# Substitutions in a minibinder against a bacterial HTH cro/C1-type protein

The site on this bacterial HTH cro/C1-type domain-containing protein mixes nonpolar helix surfaces with charged side chains and exposed backbone. A binder has to cover the greasy parts without taking water from polar groups and leaving them unpaired.

Target sequence: MTENIEVYPSCGNVFEDLGLPDSDELLVKAKLADQISDIISKRKMTQAEAASLLGVDQPKVSALVRGKLSGFSIERLFRFLNLLGSSIEIRIISDAQSDNNAKTQVVSA

Starting minibinder, 83 residues: SKMQTEMIIFLGLGFVRIILAIENLVALGPKHKEAQREVEQALKNFENAAAEFARALRGNPQFERAYELYRELKKLYEEVVAQ

All structures and outcomes here are computed, reflecting predicted interface quality with no experimental support. Each variant is made from the current lead, initially the starting design, and compared with it. Residues belong to the binder unless marked as the target's.

## L13→P/L76→R

L13→P/L76→R is predicted to be deleterious. In helix 1, L13 rests against target A30 and G67; proline keeps the glycine contact but exchanges the alanine for target L69. In helix 3, R76 still meets target I5, adding target V7 and a hydrogen bond to the target E6 backbone. Binder E6, I8 and I9 lose contacts, suggesting that proline, which lacks a backbone NH, disturbs helix 1.

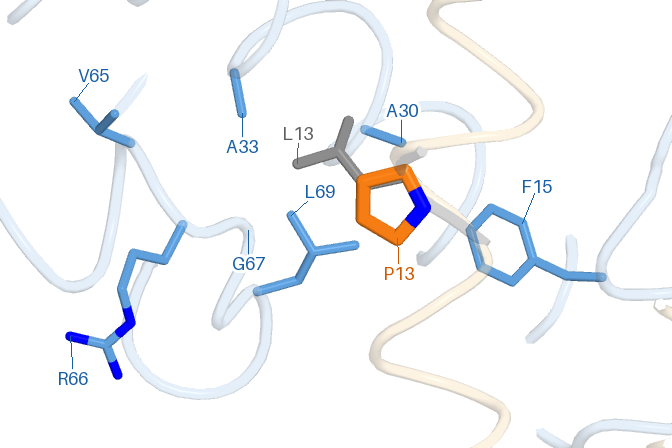
L13→P near target A30, G67 and L69, with the old side chain gray, the new one orange and target residues blue. Here and below, any dashes link polar atoms that lie close in one sampled model; the text follows the consensus of the predictions, so the two can differ.

## T5→W/E6→N

T5→W/E6→N is expected to hurt. Tryptophan covers target loop residues L20 and P21, where threonine only grazes the leucine. However, N6 loses glutamate's hydrogen bond to target S70, and Q62 loses its bond to the target L18 backbone. The added nonpolar contact may not repay these polar losses.

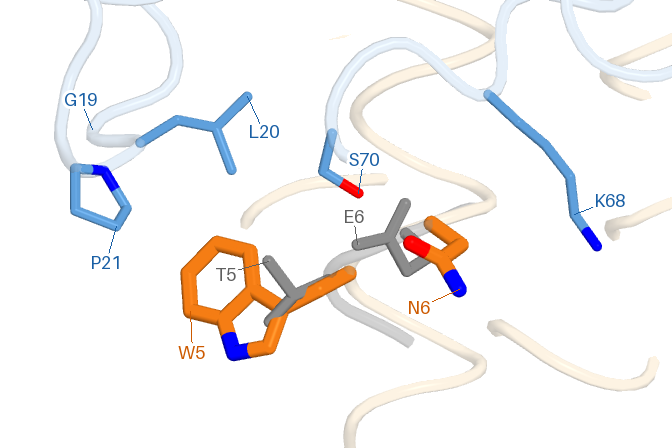
T5→W/E6→N beside target L20, P21 and S70.

## E6→N/E79→P

Predicted binding is essentially unchanged by E6→N/E79→P, so the current lead stays. Here N6 keeps the hydrogen bond to target S70, while position 79 in helix 3 has no lasting target contact before or after. Asparagine thus seems acceptable at position 6, casting suspicion on W5 in the previous variant.

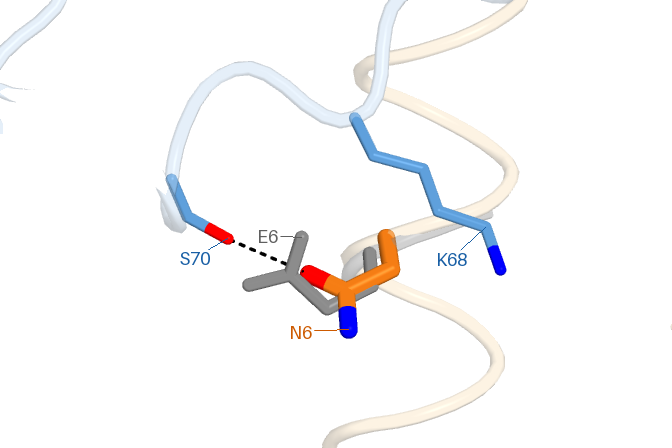
E6→N beside target K68 and S70.

## G12→F/R17→N

G12→F/R17→N is predicted to be severely damaging. In the current lead, G12 lies just within reach of target V14, F15 and L18. R17 forms a salt bridge with target D34 and hydrogen bonds to target S37 and the target V65 backbone. The variant cannot be placed reliably, so crowding by phenylalanine and loss of arginine's polar network are only plausible explanations.

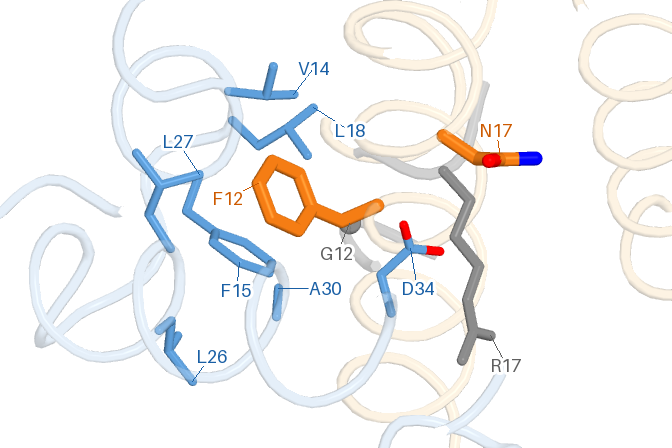
G12→F/R17→N with target V14, F15, L18 and D34.

## I22→M/L76→W

I22→M/L76→W is predicted to be neutral and is not carried forward. Neither side chain at position 22 consistently reaches the target. W76 lies against target Y8 instead of target I5, apparently an even trade of hydrophobic contacts.

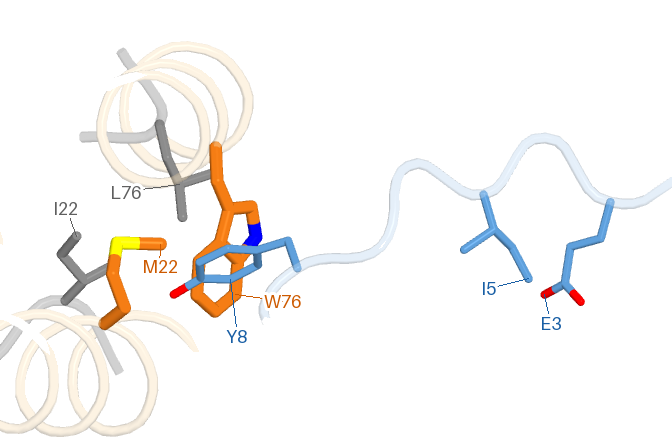
I22→M/L76→W with target I5 and Y8.

## R17→Q/Q62→W

With R17→Q/Q62→W, predicted binding is sharply reduced, and no dependable bound arrangement emerges. Uncharged glutamine cannot reproduce the salt bridge from R17 to target D34, and tryptophan replaces the helix 3 amide that bonds to the target L18 backbone. Either change could contribute.

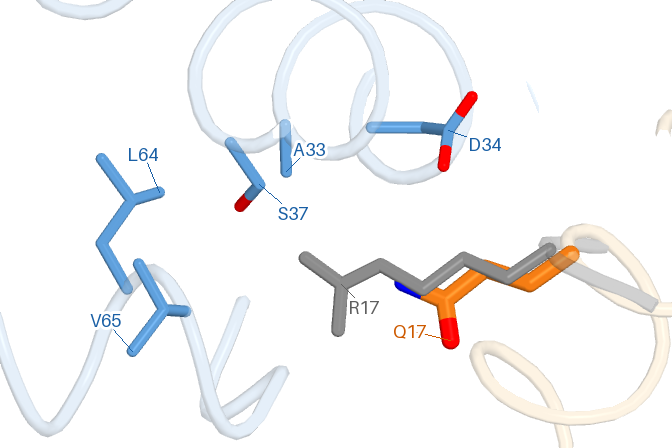
R17→Q near target D34, S37 and V65.

## G12→M/L20→Y

G12→M/L20→Y is expected to hurt badly. Methionine adds bulk where glycine faces target V14, F15 and L18, and tyrosine replaces a leucine lying against target D34. The modelled placement is too uncertain to assign new contacts. Both variants enlarging G12 fare poorly, hinting at tight space, but neither isolates that position.

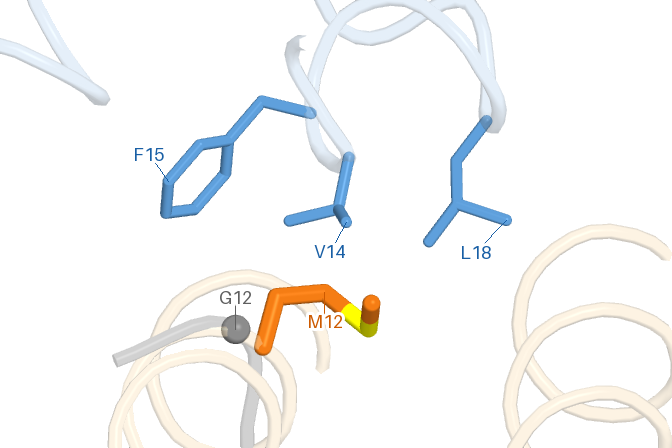
G12→M facing target V14, F15 and L18.

## E6→D/L69→K

E6→D/L69→K is predicted to be tolerated, without displacing the current lead. The shorter D6 loses the hydrogen bond to target S70. In helix 3, K69 trades leucine's contact with target Y8 for a salt bridge to target D17. These changes may offset each other, or each may matter little.

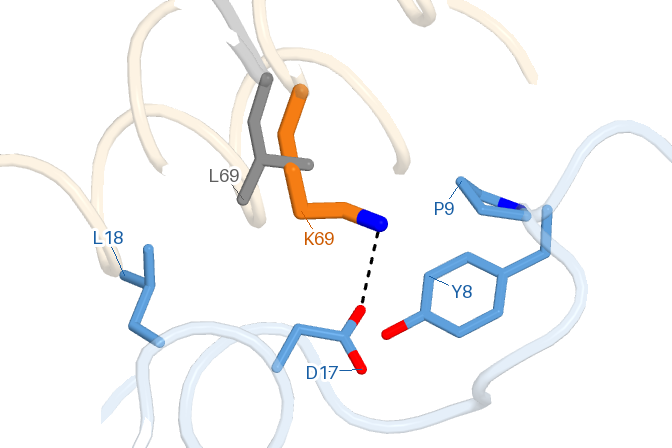
L69→K near target Y8 and D17.

## R17→N/E72→L

R17→N/E72→L is predicted to be strongly deleterious. N17 merely brushes target D34, giving up the salt bridge and the hydrogen bonds to target S37 and V65. L72 gains only a glancing contact with target Y8, and E6 loses its bond to target S70. Since E72 has no stable target contact to lose, removing the long, positive side chain at 17 is the likelier cause.

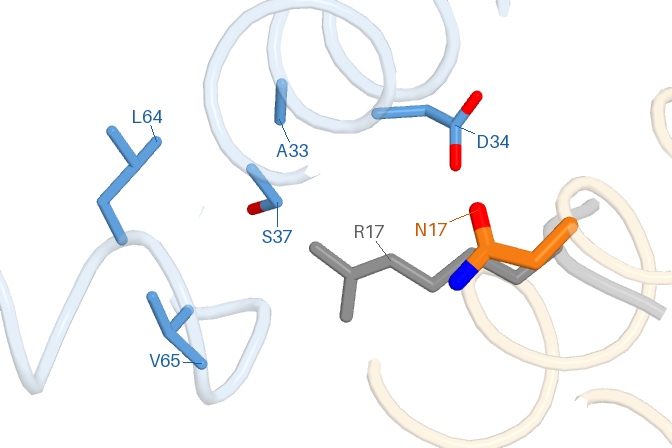
R17→N beside target D34, S37 and V65.

## L13→Y/R65→T

L13→Y/R65→T is predicted to be beneficial and becomes the current lead. Y13 keeps leucine's contacts with target A30 and G67 and extends to target A33, D34, R66 and L69. T65, like the arginine it replaces, touches target L18. Meanwhile, F15 shifts from target L18 to target Y8, and R17 loses its bond to the target V65 backbone.

A broad ring with a polar tip plausibly suits this partly polar space between helix and loop, although the two substitutions are not tested separately.

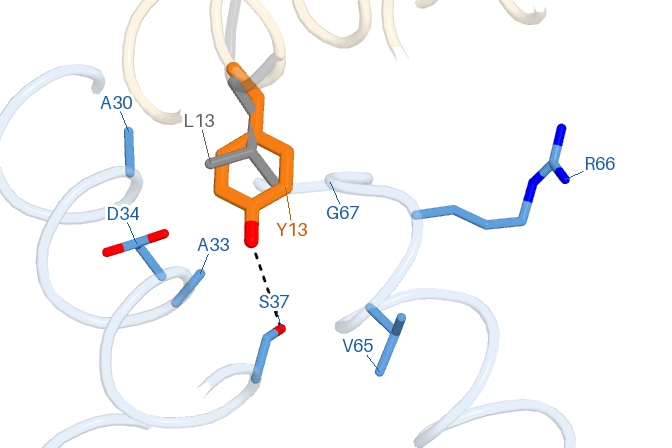
L13→Y among target A30, A33, D34, R66 and G67.

## F15→S/R17→K

F15→S/R17→K leaves predicted binding about the same and is not kept. S15 retains target V14 but lets go of target Y8, while binder V16 and L69 gain contact with target V14. K17 preserves the salt bridge to target D34, suggesting that positive charge with sufficient reach serves here, at least alongside Y13.

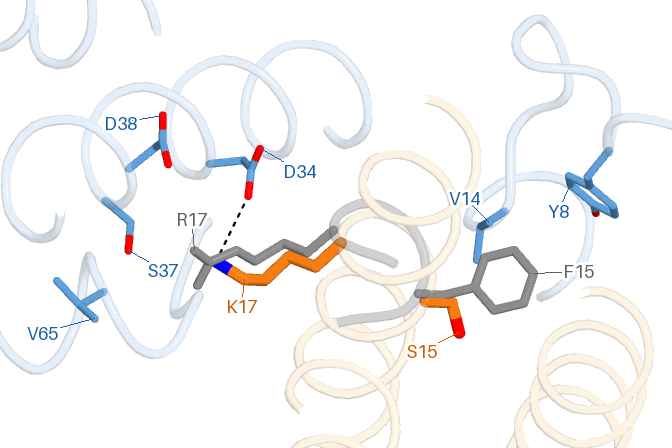
F15→S/R17→K with target Y8, V14 and D34.

## L20→K/Q62→A

L20→K/Q62→A is predicted to be neutral, and the current lead stands. K20 turns leucine's contact with target D34 into a salt bridge, while A62 cannot make glutamine's hydrogen bond to the target L18 backbone. Y13 also loses touch with target L69. The new charge pair may balance these losses.

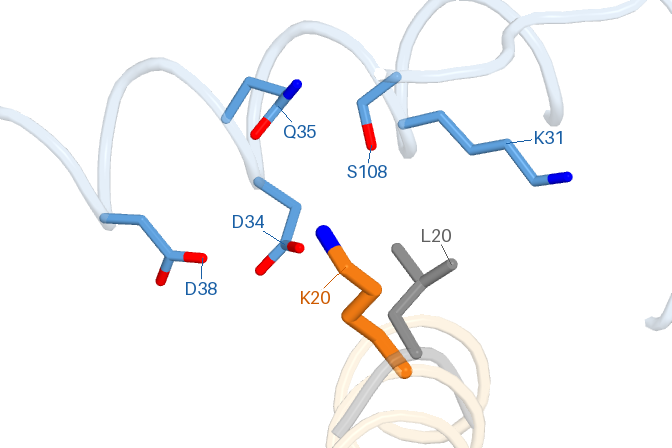
L20→K near target K31, D34 and D38.

## I9→L/L20→Y

Predicted binding is greatly reduced by I9→L/L20→Y. L9 still meets target L20 and L26 but exchanges target L69 for target F15. Y20 lies against target D34 as leucine does, while R17 fits less closely against that aspartate. These modest shifts do not explain so large a drop. Y20 appears in both this variant and the poorly ranked G12→M/L20→Y, but never alone.

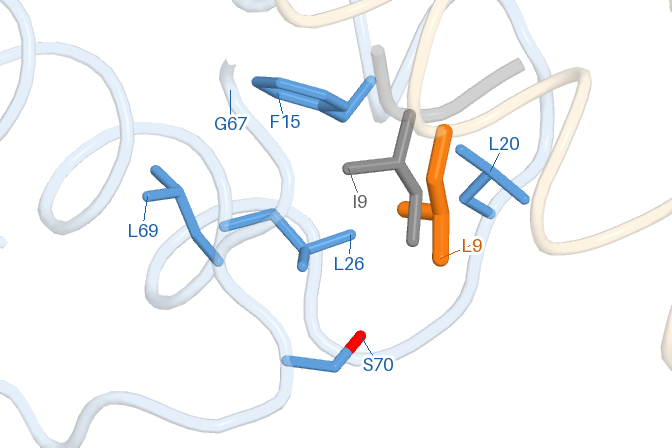
I9→L among target F15, L20, L26 and L69.

## F10→Y/R17→P

F10→Y/R17→P is predicted to be damaging. Where F10 leans on target R66, Y10 hydrogen-bonds to its backbone and contacts target K68. P17 forfeits the salt bridge to target D34, and E6 its bond to target S70. Lost charge and possible distortion of helix 1 probably outweigh anything the tyrosine adds.

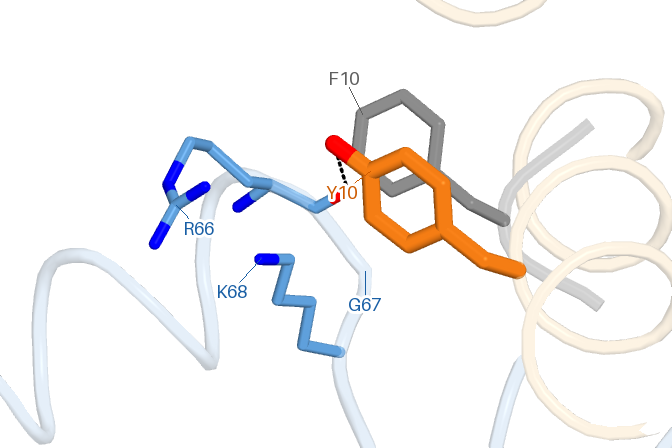
F10→Y beside target R66, G67 and K68.

## E6→H/I9→W

E6→H/I9→W is expected to hurt greatly. H6 loses the hydrogen bond to target S70 and finds no regular partner. W9 keeps target L20 and L26 but meets target S70 instead of target L69. Other changes at position 6 can be tolerated, so a poor fit of the large indole in isoleucine's niche is a reasonable, though unproven, explanation.

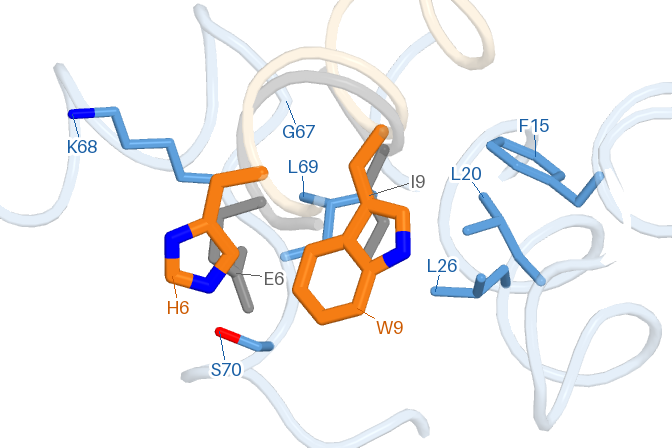
E6→H/I9→W with target L20, L26, L69 and S70.

## F10→M/F15→L

Predicted binding is improved by F10→M/F15→L, which becomes the current lead. M10 keeps the contact with target R66 and adds target K68, while E6 swaps its bond to target S70 for a salt bridge with that lysine. L15 releases target Y8 but holds target V14, which V16 now also touches. Flexible methionine may follow the target loop better than a rigid ring, though either substitution could supply the gain.

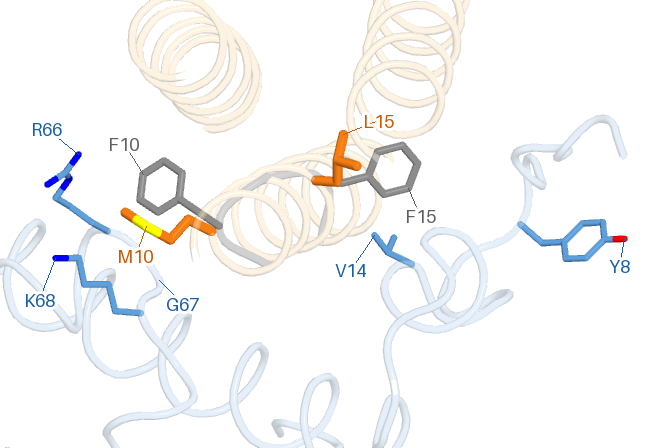
F10→M/F15→L with target Y8, V14, R66 and K68.

## F10→M/L13→Y/F15→L/R65→T

The best design overall carries F10→M/L13→Y/F15→L/R65→T. Its predicted binding is much improved over the start, and its interface is modelled with confidence.

Final sequence: SKMQTEMIIMLGYGLVRIILAIENLVALGPKHKEAQREVEQALKNFENAAAEFARALRGNPQFETAYELYRELKKLYEEVVAQ

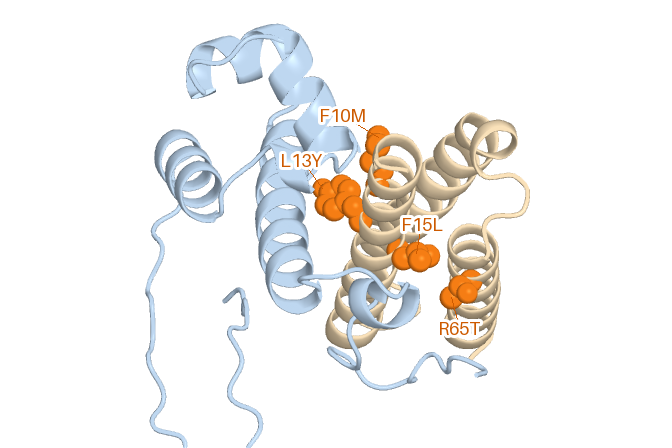
The final complex, with the target pale blue, the binder pale orange and side chains differing from the start as orange spheres.

## What this target wants from a binder

The predictions favor an interface carried by helix 1, with aliphatic side chains on the target's nonpolar surface. I8 covers target L18 and L20, I9 fits among target L20, L26 and L69, and L15 and V16 meet target V14. At position 13 they favor tyrosine, which in the final model spans helix and loop and hydrogen-bonds to target S37 and the backbone of target A33 and D34. Methionine at 10 lies along target R66 and K68. Each retained substitution is supported only as part of a pair.

Around this core, the models favor complementary charges, especially a long positive side chain at 17. In the final design, R17 pairs with target D34 and D38, E6 with target K68, and E52 in helix 2 with target R66. Helix 3 touches target L18 through Q62 and T65 and appears more forgiving.

With the same caution about paired substitutions, the predictions disfavor uncharged residues at 17, proline within helix 1, bulk at 12, tyrosine at 20, tryptophan at 5, and leucine or tryptophan in place of I9.